The target was SlyD, an FKBP-type peptidyl-prolyl cis-trans isomerase from Gammaproteobacteria.

Target sequence: MKITKDSVVEFDYSLKDGEGKVLENSDGGEATVYLHGHGGMLPALEQELEGKEVGDHIAVDLKQPYGPNHPDSVQRVPLKHLRAKKRPEPGTIVVVQGKEGPRQVTVVKVGKFSVDVDTNHPFAGLDLTFDITIKTVREATREELSHGHSHGADGTHSH

Starting minibinder: SRRRIEREMRRVRHQIKRLLFLLGQGVKNLLERIAGADEEELQALFFAYLHEARPTATDANLEELARLAERQLELFRRLQ

In silico complex, binder last:
Amino acid sequence: MKITKDSVVEFDYSLKDGEGKVLENSDGGEATVYLHGHGGMLPALEQELEGKEVGDHIAVDLKQPYGPNHPDSVQRVPLKHLRAKKRPEPGTIVVVQGKEGPRQVTVVKVGKFSVDVDTNHPFAGLDLTFDITIKTVREATREELSHGHSHGADGTHSH
Amino acid sequence: SRRRIEREMRRVRHQIKRLLFLLGQGVKNLLERIAGADEEELQALFFAYLHEARPTATDANLEELARLAERQLELFRRLQ
Repeated sequence: MKITKDSVVEFDYSLKDGEGKVLENSDGGEATVYLHGHGGMLPALEQELEGKEVGDHIAVDLKQPYGPNHPDSVQRVPLKHLRAKKRPEPGTIVVVQGKEGPRQVTVVKVGKFSVDVDTNHPFAGLDLTFDITIKTVREATREELSHGHSHGADGTHSH
Repeated sequence: SRRRIEREMRRVRHQIKRLLFLLGQGVKNLLERIAGADEEELQALFFAYLHEARPTATDANLEELARLAERQLELFRRLQ
């Protein structure tokens, strides 16, 4: 079965940088499942999966899919503005309260009463390769189409 | 039992990671961040994810993300 609109697709992925280092993958034993053709996935990836079949291996090269790195995005915030009770460690991701709501930031440097944080997306500025393996393809159930998302690889409901 | 709840919490945080990946969100070290968080940290984290996803996610995906977040918090509270 080829992937078309209203397909439910299960896939494994590895996300690699320009040097081939794996930055992220579908670990934990369960593959990623989505409803095709309904905006439930990064558009450039969804376009590349159109017409693929079970067992297909796809390498999708995307230029800065998470945007450019903005070097002036390092900001100093008071420790009390972090949504964490523990003292943060450099390189970790924490939540800060911004003017437009809470947002995730990367800790750069920890001071006594303040912390320097980087507001870029963790993969900002990177050209990335998505290595994808198609595991299963099936038609969506009427319920999945009505809900607009998949109910797992075999279409069972999870409560 | 405590082990059964912890196993379900692990399943739920993997479901959250998968959904956030599909939505184009940052999932770096997400499983560790959820597993190591206290209740207030979990609430802040999930609030940030819902807020960050809202401009681009479908209503169905936002509802599922909220459901998973509530489930994780429920399970966390049961271990306390």

All structures and effects on binding here were computed, and none was tested by experiment.

Under F21H, predicted binding was far worse. The binder's F21, in helix 1, had nestled against the target's F11, Y13 and F130; with histidine, no reliable complex emerged. A smaller, more polar ring probably suited this aromatic pocket poorly. The starting design remained the incumbent, the best so far.

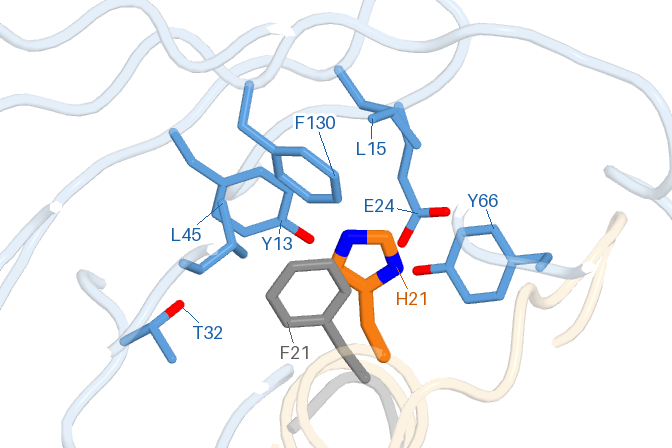
F21H near the target's Y13 and F130, with the old side chain gray, the new one orange and target residues blue. These views use one predicted model apiece and draw its polar contacts as dashes; the discussion ignores those that don't recur across predictions.

With G26P, modeled binding improved. The loop glycine had made a backbone hydrogen bond to the target's H121, whereas proline rested against the target's L15, Y66 and F123, and the binder's G24 gained a backbone hydrogen bond to that same Y66. Proline plausibly added nonpolar surface and stiffened the loop. This variant became the incumbent.

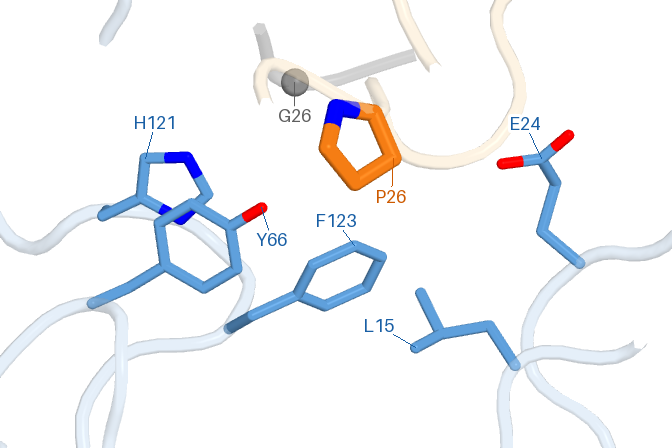
G26P beside the target's L15, Y66, H121 and F123.

The expected effect of F21D on affinity was severely detrimental. Aspartate replaced the ring in the aromatic pocket, and the binder could not be placed with confidence. Burying a charge there would likely be costly.

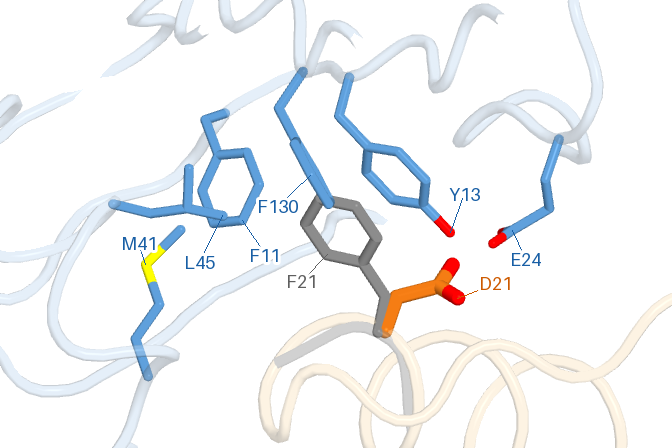
F21D, overlaid on the earlier design's pose, near the target's F11, Y13 and F130.

Introduced into helix 3, E52Y was a setback for predicted binding. Glutamate had hydrogen-bonded to the target's Q104; tyrosine instead bonded to and leaned on neighboring R103. Backbone hydrogen bonds to the target's L42 and Y66 also vanished, suggesting that the bulky ring shifted the binder.

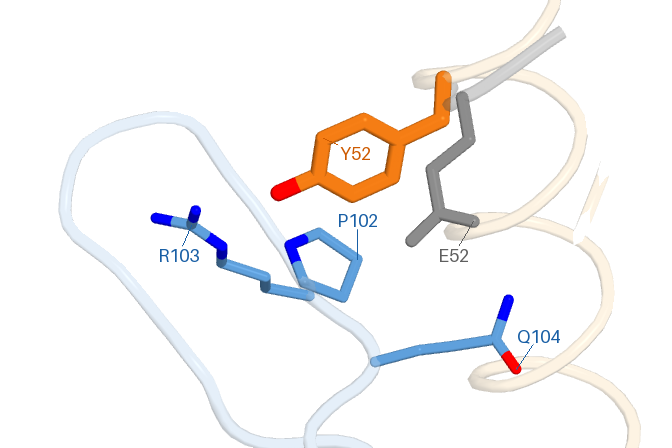
E52Y alongside the target's R103 and Q104.

L22Y, in helix 1, seemed to hurt modeled binding. Tyrosine kept leucine's contacts with the target's F11, T32, Y34 and M41 and added V33, but lost a backbone hydrogen bond to the target's L42. The larger side chain may have seated less well despite reaching farther.

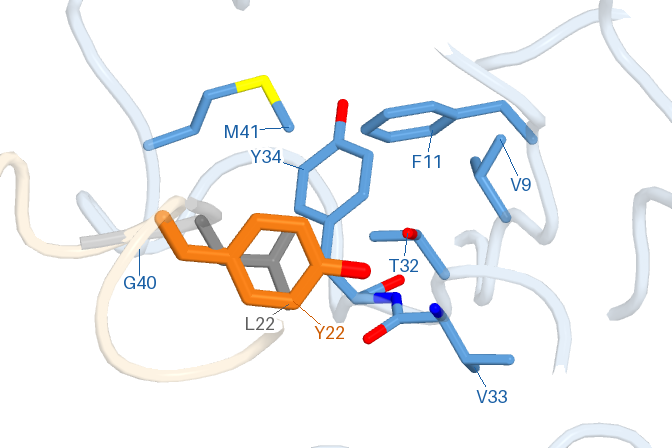
L22Y among the target's F11, V33, Y34 and M41.

Under Q25M, binding was predicted to be worse. This loop position only grazed the target, at Y66 before and H121 afterward. Elsewhere, the binder gained a salt bridge to the target's K85 and lost contact with its A84, leaving no clear explanation.

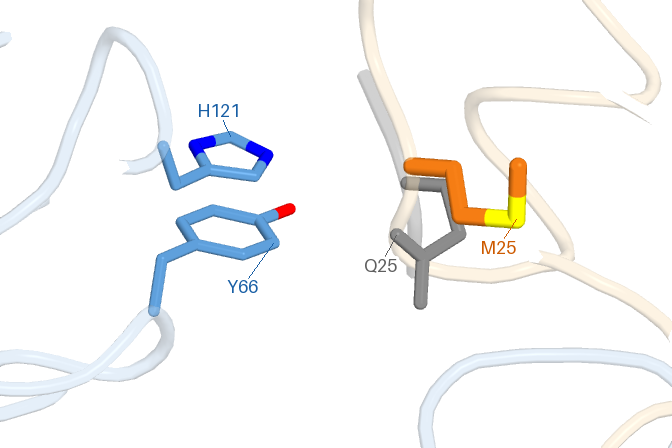
Q25M near the target's Y66 and H121.

With P26D, computed binding deteriorated relative to the incumbent. Aspartate touched the target's P122 but gave up proline's contacts with L15, Y66 and F123. That largely nonpolar patch presumably offered little to a carboxylate, and proline stayed.

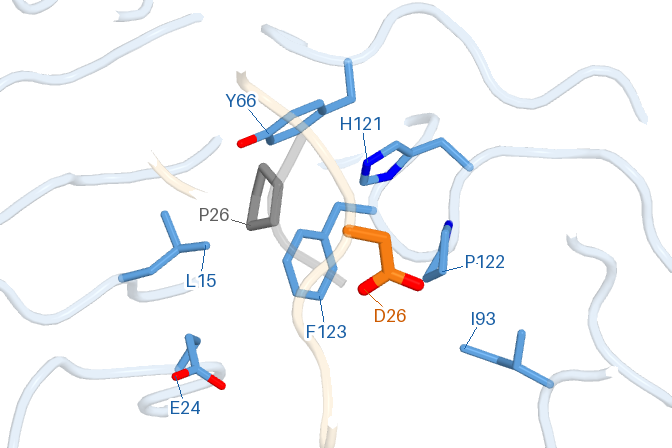
P26D with the target's L15, Y66, P122 and F123.

The effect of F21G on predicted affinity was strongly detrimental. Glycine left no side chain to fill the space by the target's F11, Y13, L45 and F130, probably explaining why no convincing bound arrangement appeared.

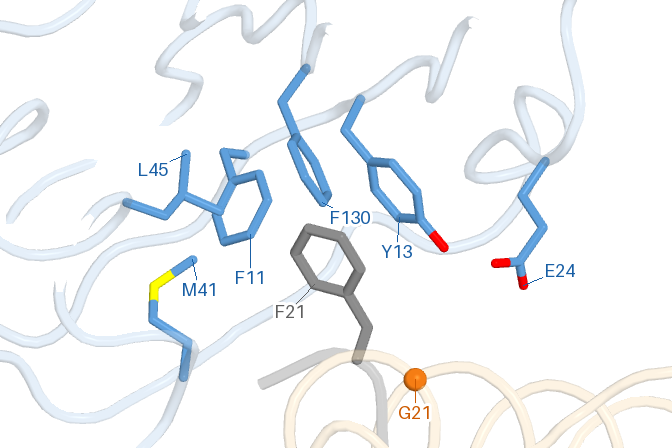
F21G amid the target's F11, Y13, L45 and F130.

Introduced into the loop after helix 1, G24I was a major setback for modeled binding. Glycine's backbone had hydrogen-bonded to the target's Y66. The variant's placement was too uncertain for contacts to reveal the cause.

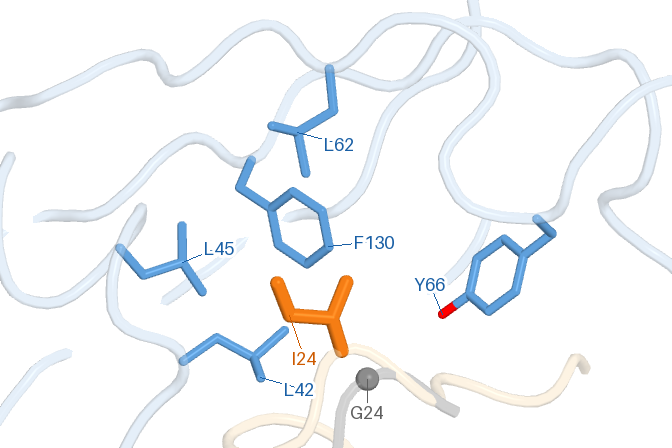
G24I near the target's L42, L45 and Y66.

Together, F21W and A48N seemed to hurt predicted binding. Tryptophan kept the pocket contacts and extended to the target's S14 and I132. In helix 3, asparagine traded alanine's contact with the target's V95 for hydrogen bonds to P102 and Q104, while the binder's Y49 and E52 lost their hold on that glutamine. Either larger side chain could have disturbed the fit.

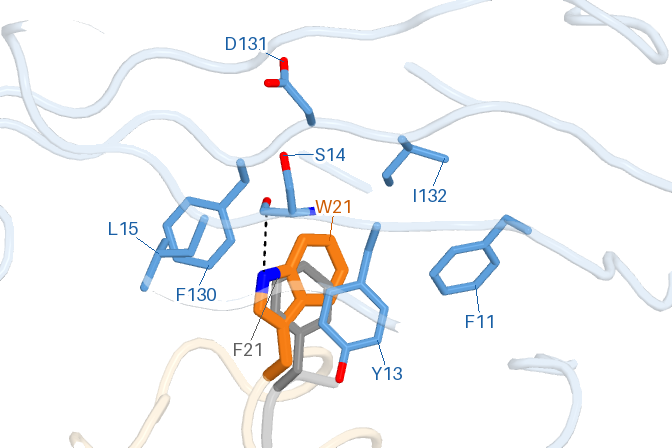
F21W with the target's Y13, S14, F130 and I132.

Under E40I and Y49M, both in helix 3, predicted binding was better. Isoleucine lay against the target's R83, as glutamate had. Methionine gave up tyrosine's contact with the target's Q104 and found no lasting partner, while the binder's K28 gained contact with the target's I93. The contacts did not single out either edit, and both entered the incumbent.

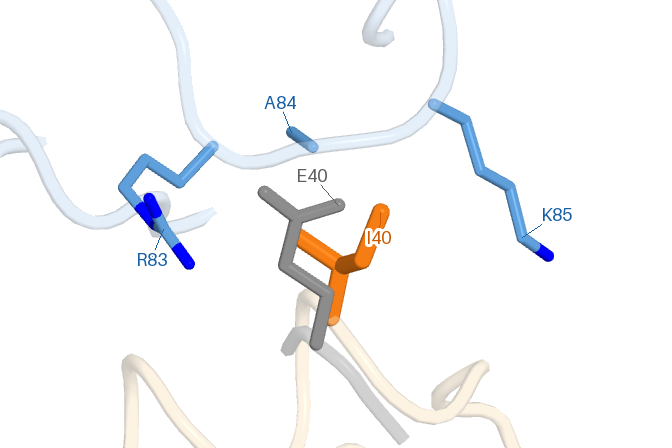
E40I beside the target's R83, A84 and K85.

With F47E, modeled binding improved over the incumbent. This helix 3 phenylalanine had touched the target's P102; glutamate instead formed a salt bridge with the target's R83. Pairing opposite charges was apparently worth more than the ring's packing, and the edit was carried forward.

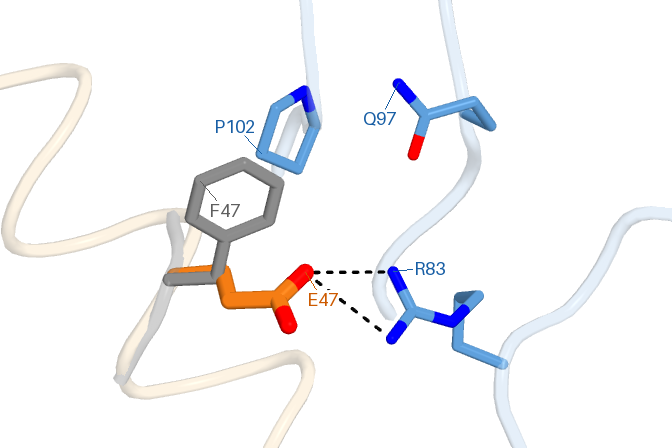
F47E near the target's R83 and P102.

Little effect on affinity was expected from R11K with R18E, both in helix 1. Lysine preserved contact with the target's E30. Position 18 lost its salt bridge to that glutamate but gained hydrogen bonds to the target's Y13 and T32. Gains and losses may have balanced, and neither edit was kept.

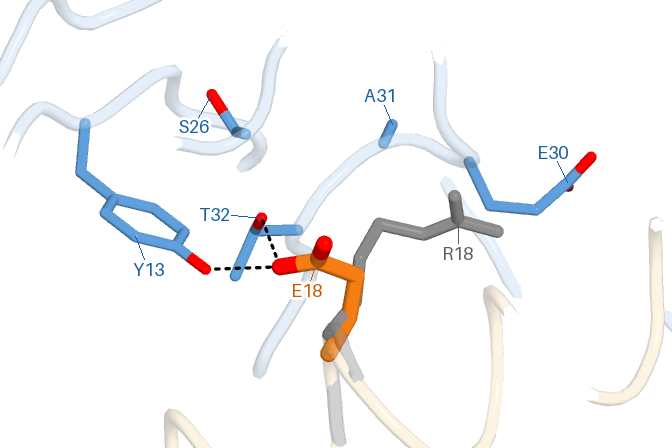
R18E among the target's Y13, E30 and T32.

Introduced alone, R11F was a neutral change for predicted binding and was not retained. Phenylalanine lay against the target's E30 just as arginine had, suggesting that positive charge mattered little here.

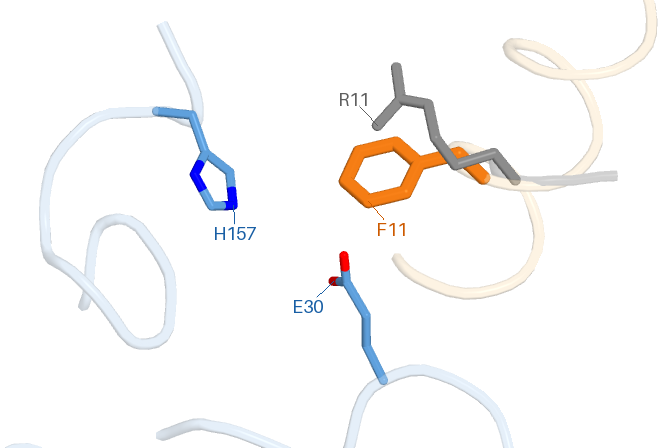
R11F near the target's E30 and H157.

G24I, now tried on the updated incumbent, seemed not to matter for computed binding. Isoleucine touched the target's M41, L42 and Y66, perhaps offsetting lost backbone hydrogen bonds to the latter two. Its earlier, much poorer showing preceded the edits at binder positions 40, 47 and 49, so context may have mattered, though the contacts did not show how. Glycine stayed.

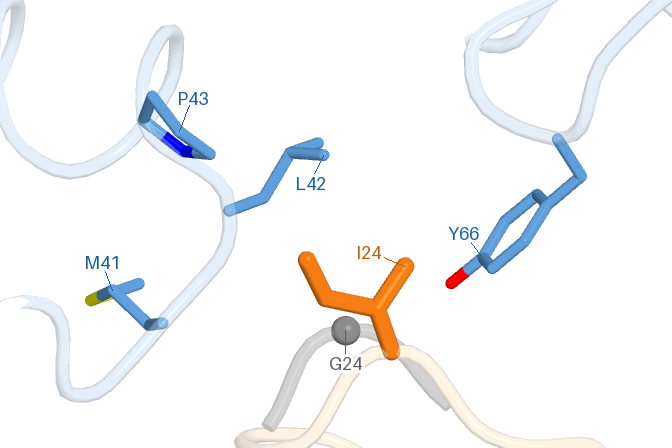
G24I beside the target's M41, L42 and Y66.

Under F21M and K28P, predicted binding was worse. Methionine still met the target's F11, Y13 and F130 but missed L45, while proline kept the loop lysine's contacts with the target's I93, P122 and F123. Losing the aromatic ring or constraining the loop could have been responsible.

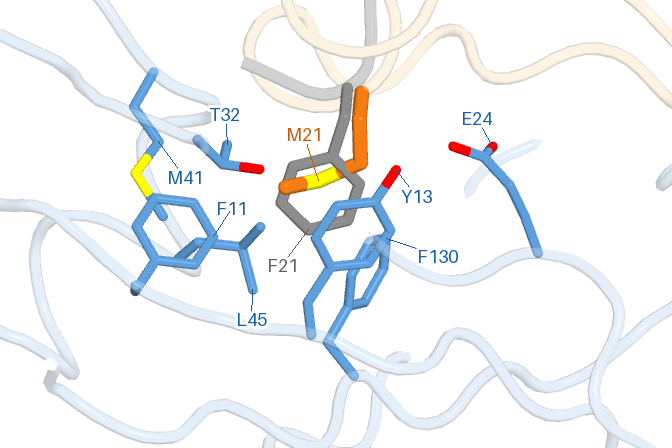
F21M amid the target's F11, Y13, L45 and F130.

With I40E, which restored the starting residue, modeled binding improved. Isoleucine had rested against the target's R83 and K85, whereas glutamate made no persistent contact. A negative charge may have suited that positive neighborhood at a distance. This variant became the incumbent, and it hinted that Y49M had driven the earlier paired gain, although that edit was never tried alone.

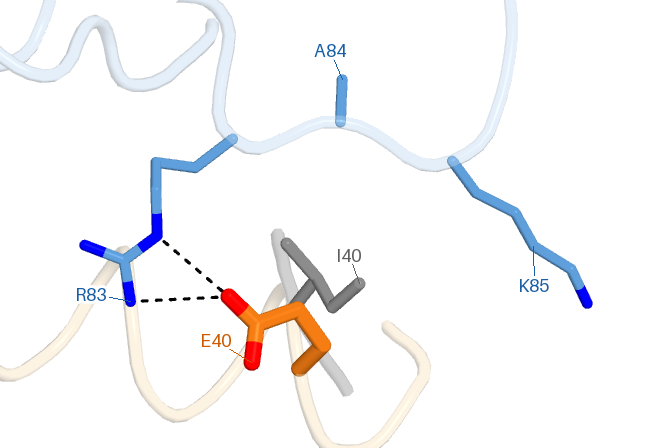
I40E near the target's R83 and K85.

The expected effect of F21S with D38L on affinity was heavily detrimental. Serine exchanged the ring's packing for a hydrogen bond to the target's Y13. In the loop before helix 3, leucine settled against the target's K85, which aspartate had only brushed. An underfilled pocket would fit the other results at binder position 21, but the two edits were not separated.

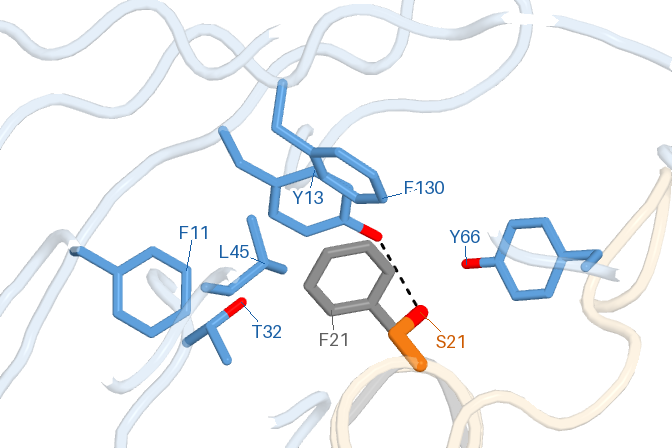
F21S with the target's F11, Y13 and F130.

The best design overall carried G26P, F47E and Y49M, and was predicted to bind far better than the start.

Final sequence: SRRRIEREMRRVRHQIKRLLFLLGQPVKNLLERIAGADEEELQALFEAMLHEARPTATDANLEELARLAERQLELFRRLQ

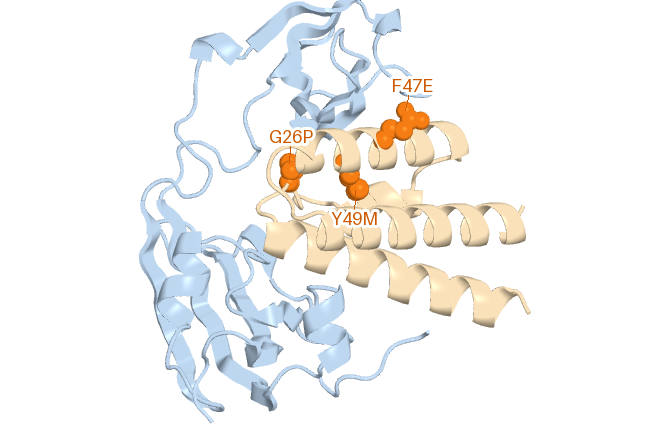
The final complex, with the target pale blue, the binder pale orange and side chains that differ from the start as orange spheres.

Against SlyD, the predictions favored phenylalanine at binder position 21, seated among the target's F11, Y13 and F130, and leucine at 22, against the target's Y34 and M41. In the following loop they preferred proline at 26 to glycine or aspartate; in the final model it lay against the target's H121 and P122.

Around this nonpolar center, they favored glutamates in helix 3: at 47 for the target's R83, at 52 for its Q104, and at 40 in preference to isoleucine. The binder's K17 and R18 paired with the target's acidic E24, D27 and E30, although binder positions 11 and 18 tolerated the edits tried.

The predictions argued most strongly against small, polar or charged residues at binder position 21. They also disfavored tyrosine at 22 or 52 and methionine at 25, while isoleucine at 24 was at best neutral. Reaching more of the target with a larger side chain was no guarantee of better predicted binding.